Q: The target is FliT from Marinimicrobium: MSDTDTLKPLRQFHAFTEALLELARANEWQAFEAKAAERERLIEAINDNQFLIRVAEAGLADSMREEIADIQTLNDEITHLAEATKADIAAQLKQQNHQDKAIKAYKP

The starting binder is a nanobody, numbered sequentially: DVQLQESGGGLVQAGGSLRLSCAASGSVFSFQSMGWWRQAPGKEREFVARILKSRLTRLADSVKGRFTISIDSAENTLALQMNRLKPEDTAVYYCFAKDDDSYWGQGTQVTVSS

Modelled complex:
């Protein structure tokens, strides 16, 4: 049994997280939401006690911890990009609202 | 069937710098991650630095602020820039790459004298 087979749900979760980062970098937020839903379905498999026992019995606890650390690093950057995008969109709308009010005030 | 070859090791005084390189037989961009581990005599191999396919990086606490990991696309190499070296950084440094399998280089000796 290879390490890949035993860690499969976690490796899939990692692969989805990499895809989410690329979508966030590309500002593809609708595709991002669809992919995030796919990733969410793997949480049950990763939290399953039988999975965790199999990983521990295979001596792969350190490998799992390393993979989780990588996923957390990716999630932190995804969160940073999402927050920056929200702030940029809010600032853009605020500026447009001020421009609209100024234009309307000067129209006859 | 990936081959990794480290270079750039050697002897350096404390406070000095070294730059390690790792050449791969395939594209360095094809791996899920690459990194560096080290092993001092009589000790277990320990994590030093990792760079992900996304180019995000992670470093061990003991080397943060002193070491930098990067990929040189022109040379198709993984690099480790080691600054402000300390005697406790003395070890064999191993290049690591991972896709579905893990691959290790043969190692390069770094010796930091006081």
């Amino acid at each position: 049994m290879s390490d890949t087979d035993t860690l499969k749900p976690l490796r899939q979760f990692h692969a989805f997280t990499e895809a989410l980062l690329e979508l966030a970098r590309a500002n593809e937020w609708q595709a991002f939401e669809a992919k995030a839903a796919e990733r969410e379905r793997l949480i049950e498999a990763i939290n399953d006690n039988q999975f965790l026992i199999r990983v521990a019995e295979a001596g792969l606890a350190d490998s799992m911890r390393e993979e989780i650390a990588d996923i957390q690093t990716l999630n932190d950057e995804i969160t940073h990009l999402a927050e920056a995008t929200k702030a940029d969109i809010a600032a853009q709308l605020k500026q447009q609202n001020h421009q609209d009010k100024a234009i309307k005030a000067y129209k006859p | 069937d990936v081959q990794l070859q480290e270079s750039g090791g050697g002897l350096v005084q404390a406070g000095g710098s070294l730059r390690l390189s790792c050449a791969a037989s395939g594209s360095v961009f094809s791996f899920q991650s690459m990194g560096w581990w080290r092993q001092a005599p009589g000790k277990e191999r320990e994590f030093v630095a990792r760079i992900l396919k996304s180019r995000l990086t992670r470093l061990a606490d003991s080397v943060k602020g002193r070491f930098t990991i990067s990929i040189d696309s022109a040379e198709n190499t993984l690099a480790l820039q080691m600054n402000r070296l300390k005697p406790e950084d003395t070890a064999v440094y191993y290049c690591f790459a991972k896709d579905d399998d893990s691959y290790w280089g043969q190692g390069t000796q770094v010796t930091v004298s006081s």

How does it sit?

A: It lies against the target's helices. In CDR2, R50 and R58 form salt bridges with target D70 and E66, while L52 and L56 pack around target L74. CDR1's Q32 hydrogen-bonds to target H14, and CDR3's K98 lies near the like-charged target R11. All structures and binding effects here are computed, not measured.

Q: Would R58K strengthen the binder's grip?

A: No, the predicted grip weakens. Arginine pairs with target E66 and D70 and rests on A69; lysine yields no reliable pose. Charge alone appears insufficient.

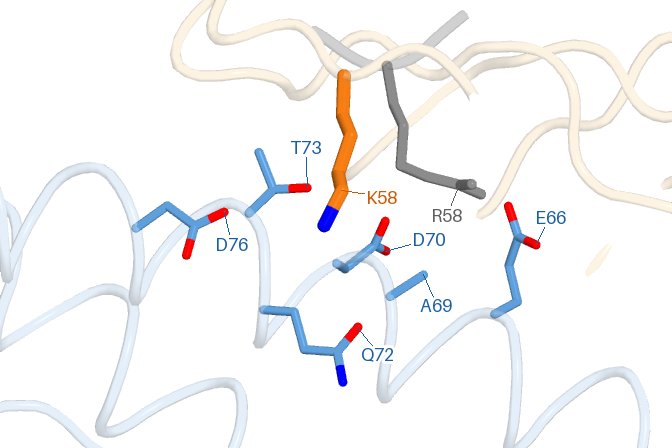
R58K near target E66, A69 and D70, with the old side chain gray, the new orange and target residues blue. These views use one predicted model apiece and draw its polar contacts as dashes; the text counts only contacts that most of the models share.

Q: Do F29D and L56V together increase binding, decrease it or leave it unchanged?

A: They increase predicted binding, making this the incumbent. CDR1 position 29 has no lasting contact either way. The smaller V56 keeps target L74 and E77 but leaves L21 and T73, while binder S54 gains a hydrogen bond to target E18. CDR2 may settle better, though neither substitution is isolated.

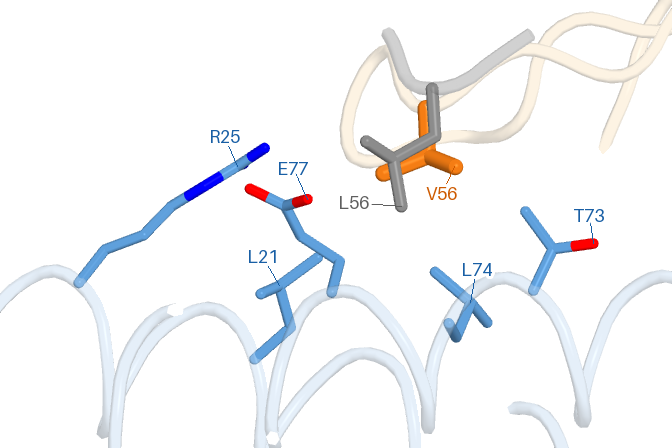
L56V beside target L21, T73, L74 and E77.

Q: In brief, what is the effect of R50H with K98Y?

A: Strongly negative, by prediction. R50 had paired with target D70, while K98 only grazed T4, R11 and E67. Rings may fit poorly here, but no dependable pose shows which is responsible.

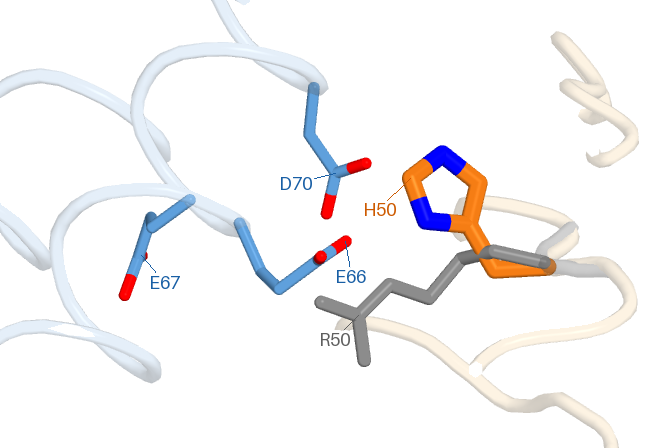
R50H near target E66, E67 and D70.

Q: Is the R50I, S54N variant a better binder than the incumbent?

A: No, it is predicted to be far poorer, with no convincing pose. Isoleucine cannot offer target D70 a polar partner, and asparagine may disturb S54's hydrogen bonds to target E18 and R25.

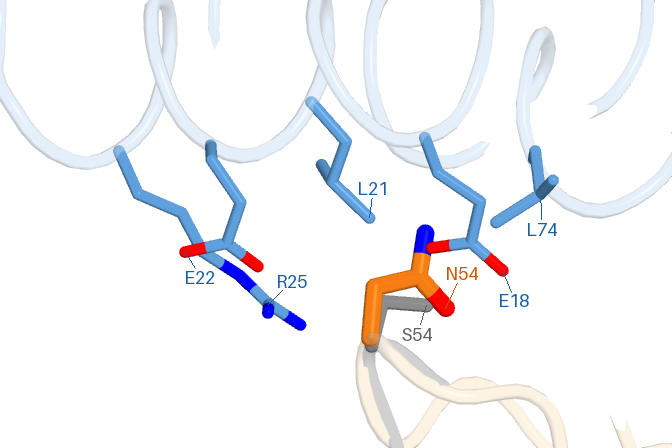
S54N near target E18 and R25.

Q: With Q32H, would the complex be more or less stable?

A: Much less stable in the model. Glutamine rests against target H14, and histidine leaves the placement uncertain. A rigid ring may not fit where a flexible amide does.

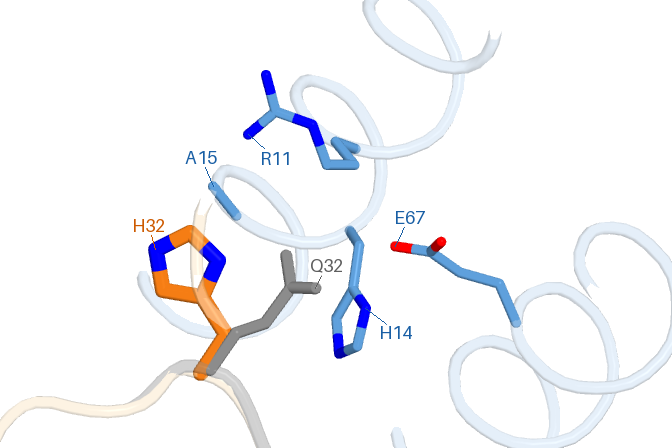
Q32H near target R11 and H14.

Q: Would R58L tighten the grip?

A: No, it is expected to loosen greatly, with no trustworthy pose. Leucine can replace neither arginine's salt bridges to target E66 and D70 nor its hydrogen bond to the E66 backbone.

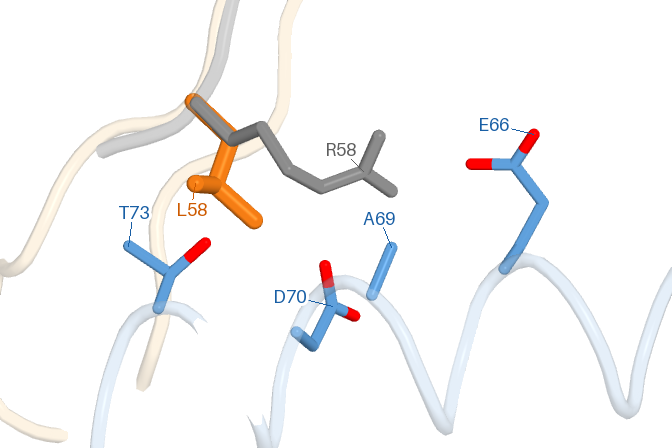
R58L near target E66, A69 and D70.

Q: How would you classify binding with V56F and D99R?

A: Sharply decreased, by prediction, and the pose is unresolved. V56 had nestled against target L74 and E77, and CDR3's D99 had brushed R11. Phenylalanine might crowd its site, or arginine might repel R11.

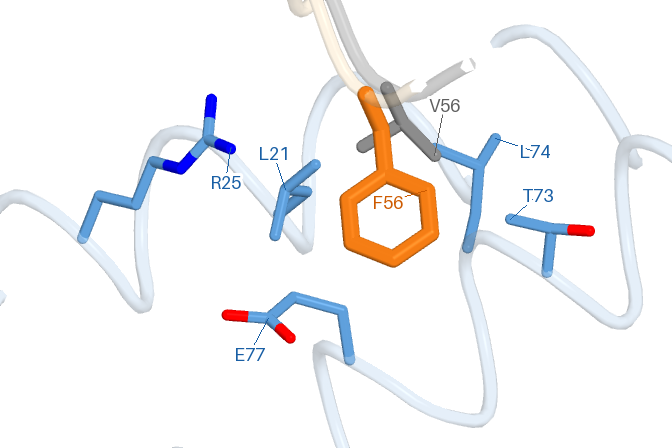
V56F beside target L21, L74 and E77.

Q: What effect do K53I and K98R have?

A: A strongly positive predicted effect, and this becomes the incumbent. In CDR2, I53 packs against target E18, which lysine only skimmed. R98 forms a salt bridge with target E67 and leans on R11 despite their like charges, although binder D100 loses its salt bridge to R11. Closer packing and arginine's reach plausibly help, but the credit cannot be divided.

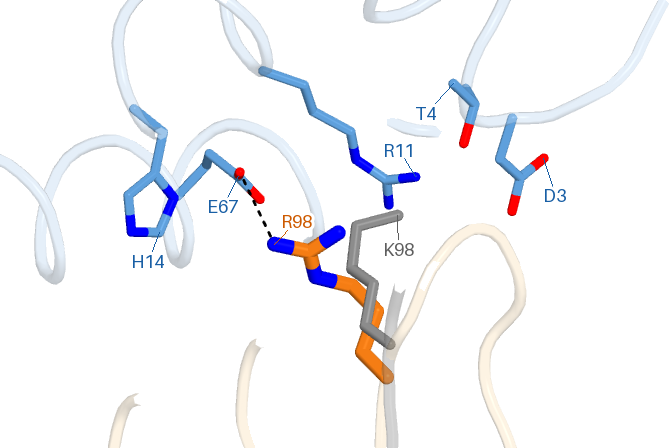
K98R near target R11 and E67.

Q: Does a variant with Q32N and R58K bind better than the incumbent?

A: No, far worse in the prediction. Q32 now hydrogen-bonds to target E18, a link the shorter asparagine loses. K58 trades target E66 and D70 for D76, and the binder shifts, pulling its framework W37 off E66 and I53 off E18.

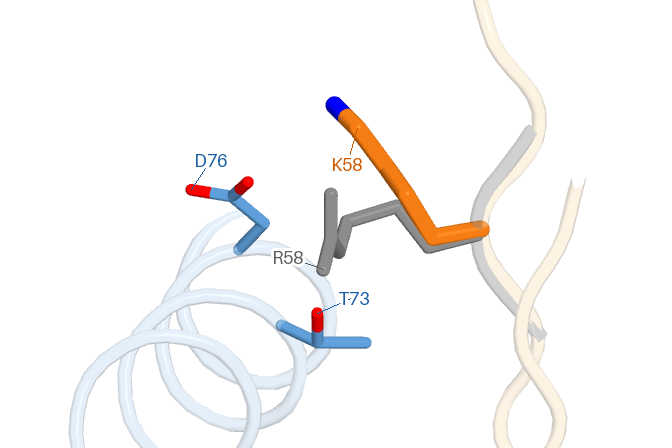
R58K near target T73 and D76.

Q: Would R50Y with L52V make the complex more or less stable?

A: Much less stable, as modelled, with no clear placement. Both original residues press on target D70, and L52 also on L74. Tyrosine may be too bulky, or valine too short.

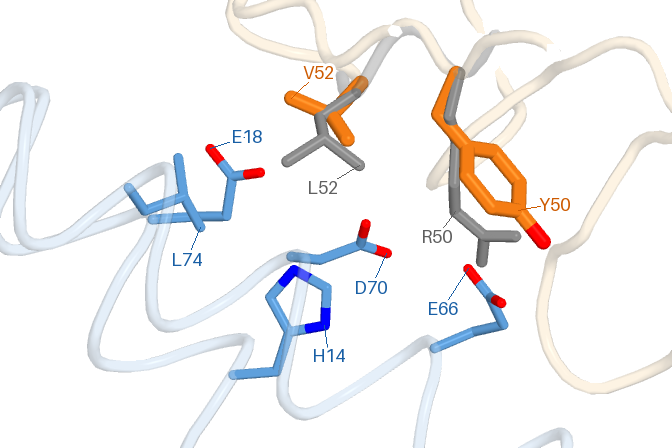
R50Y and L52V near target D70 and L74.

Q: Would R50N strengthen the hold?

A: Yes, it strengthens predicted binding and joins the incumbent. A hydrogen bond to target D70 replaces the salt bridge and packing. Since binder R58 already pairs with D70, a compact neutral donor may fit better than another arginine.

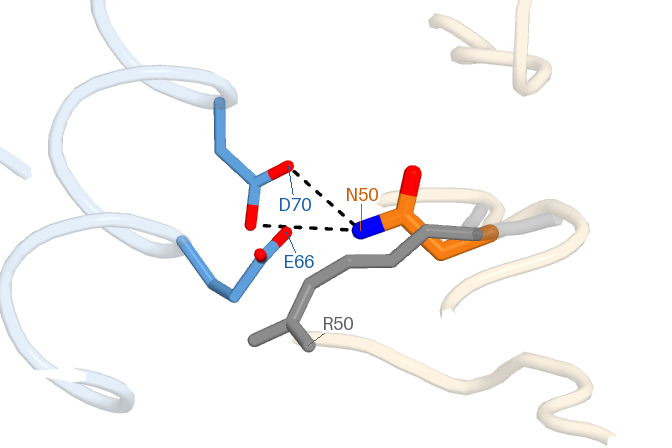
R50N near target E66 and D70.

Q: On this incumbent, does R58K raise or lower binding?

A: It greatly lowers predicted binding. Lysine again abandons target E66 and D70 for D76, settling against Q72 and T73, and binder R98 stops packing on target R11. Arginine's broad guanidinium group seems necessary to span E66 and D70.

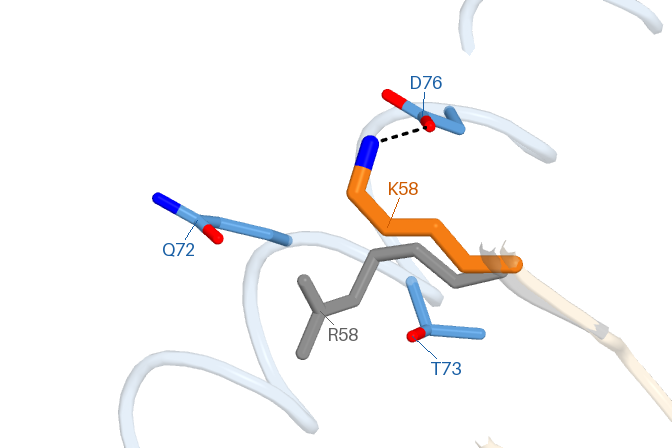
R58K near target Q72, T73 and D76.

Q: Briefly, what is the effect of S54R?

A: Very negative in the model. Serine hydrogen-bonds to target E18 and, through its own backbone, to R25; arginine finds no steady partner. The binder moves, and its R58 loses target E66. Bulk, or repulsion from R25, could explain this.

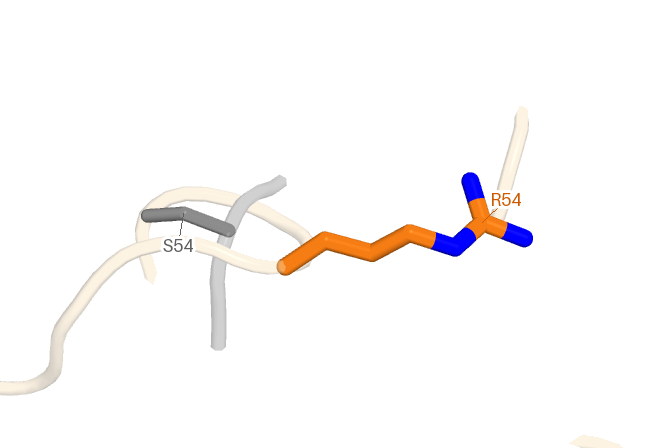
S54R on the binder, with no target residue close enough to draw.

Q: Is the S54T, V56G variant better than the incumbent?

A: No, its computed binding is far poorer. T54 loses serine's hydrogen bonds and merely grazes target E77, while glycine gives up the packing on L74. The binder slides, bringing its framework against target R65. Either substitution could unseat CDR2.

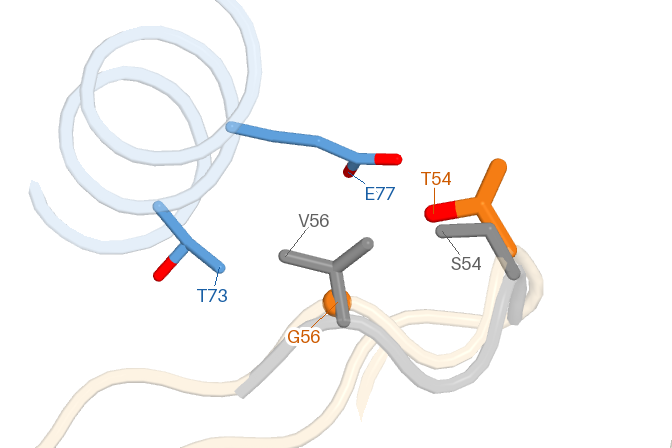
S54T and V56G near target T73 and E77.

Q: With I53L and V56E, is the complex more or less stable?

A: It is predicted to be much less stable, and no firm pose emerges. Leucine reshapes the side chain lying on target E18. Glutamate puts a charge where valine met target L74, near acidic E77, which seems the likelier problem but is not isolated.

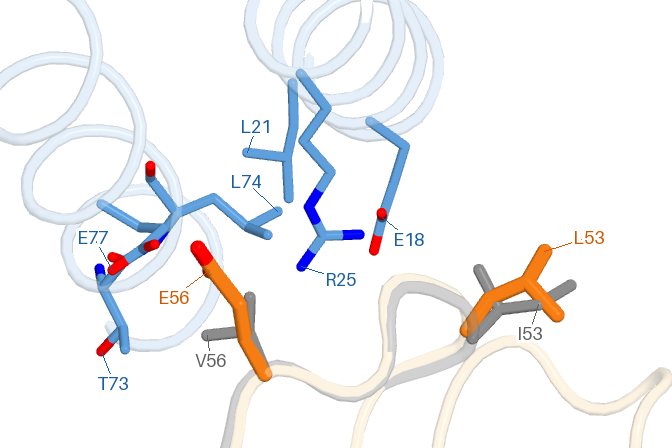
I53L and V56E near target E18, L74 and E77.

Q: Would L52H strengthen the grip?

A: No, the modelled grip is far weaker. Histidine keeps leucine's contacts with target D70 and L74 and adds a hydrogen bond to E18. However, the pose changes: binder I53 and S54 lose their contacts with E18, and V56 leaves L74. The new bond apparently costs its neighbors too much.

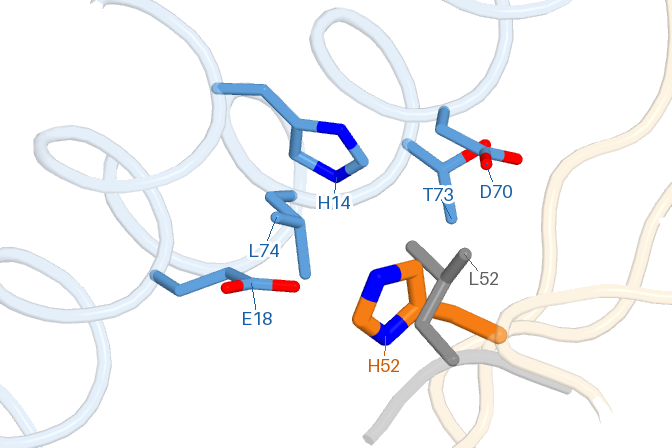
L52H near target E18, D70 and L74.

Q: Which design is best overall?

A: The one carrying F29D, R50N, K53I, L56V and K98R, predicted with a confident interface to bind far better than the start: DVQLQESGGGLVQAGGSLRLSCAASGSVDSFQSMGWWRQAPGKEREFVANILISRVTRLADSVKGRFTISIDSAENTLALQMNRLKPEDTAVYYCFARDDDSYWGQGTQVTVSS

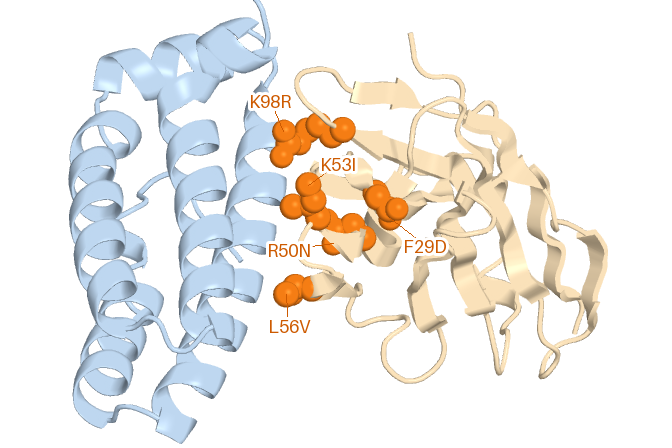
The whole final complex, target pale blue and binder pale orange, with side chains that differ from the start as orange spheres.

Q: What does this target want from a binder?

A: The predictions favor an interface centered on CDR2. Target E66 and D70 call for arginine at binder position 58, supported by a compact hydrogen-bonding N50 and framework W37. Target L74 suits the modest aliphatic side chains of L52 and V56. Around target E18, the models prefer Q32, a small S54 and I53, while R98 reaches target E67; I53 and R98 are supported only as a pair.

The predictions argue against lysine or leucine at 58, histidine at 32 or 52, and arginine at 54. Rings at 50 and glycine, phenylalanine or glutamate at 56 also fare badly, though only alongside other substitutions. Even on this acidic surface, preserving the fit appears to matter more than adding positive charge.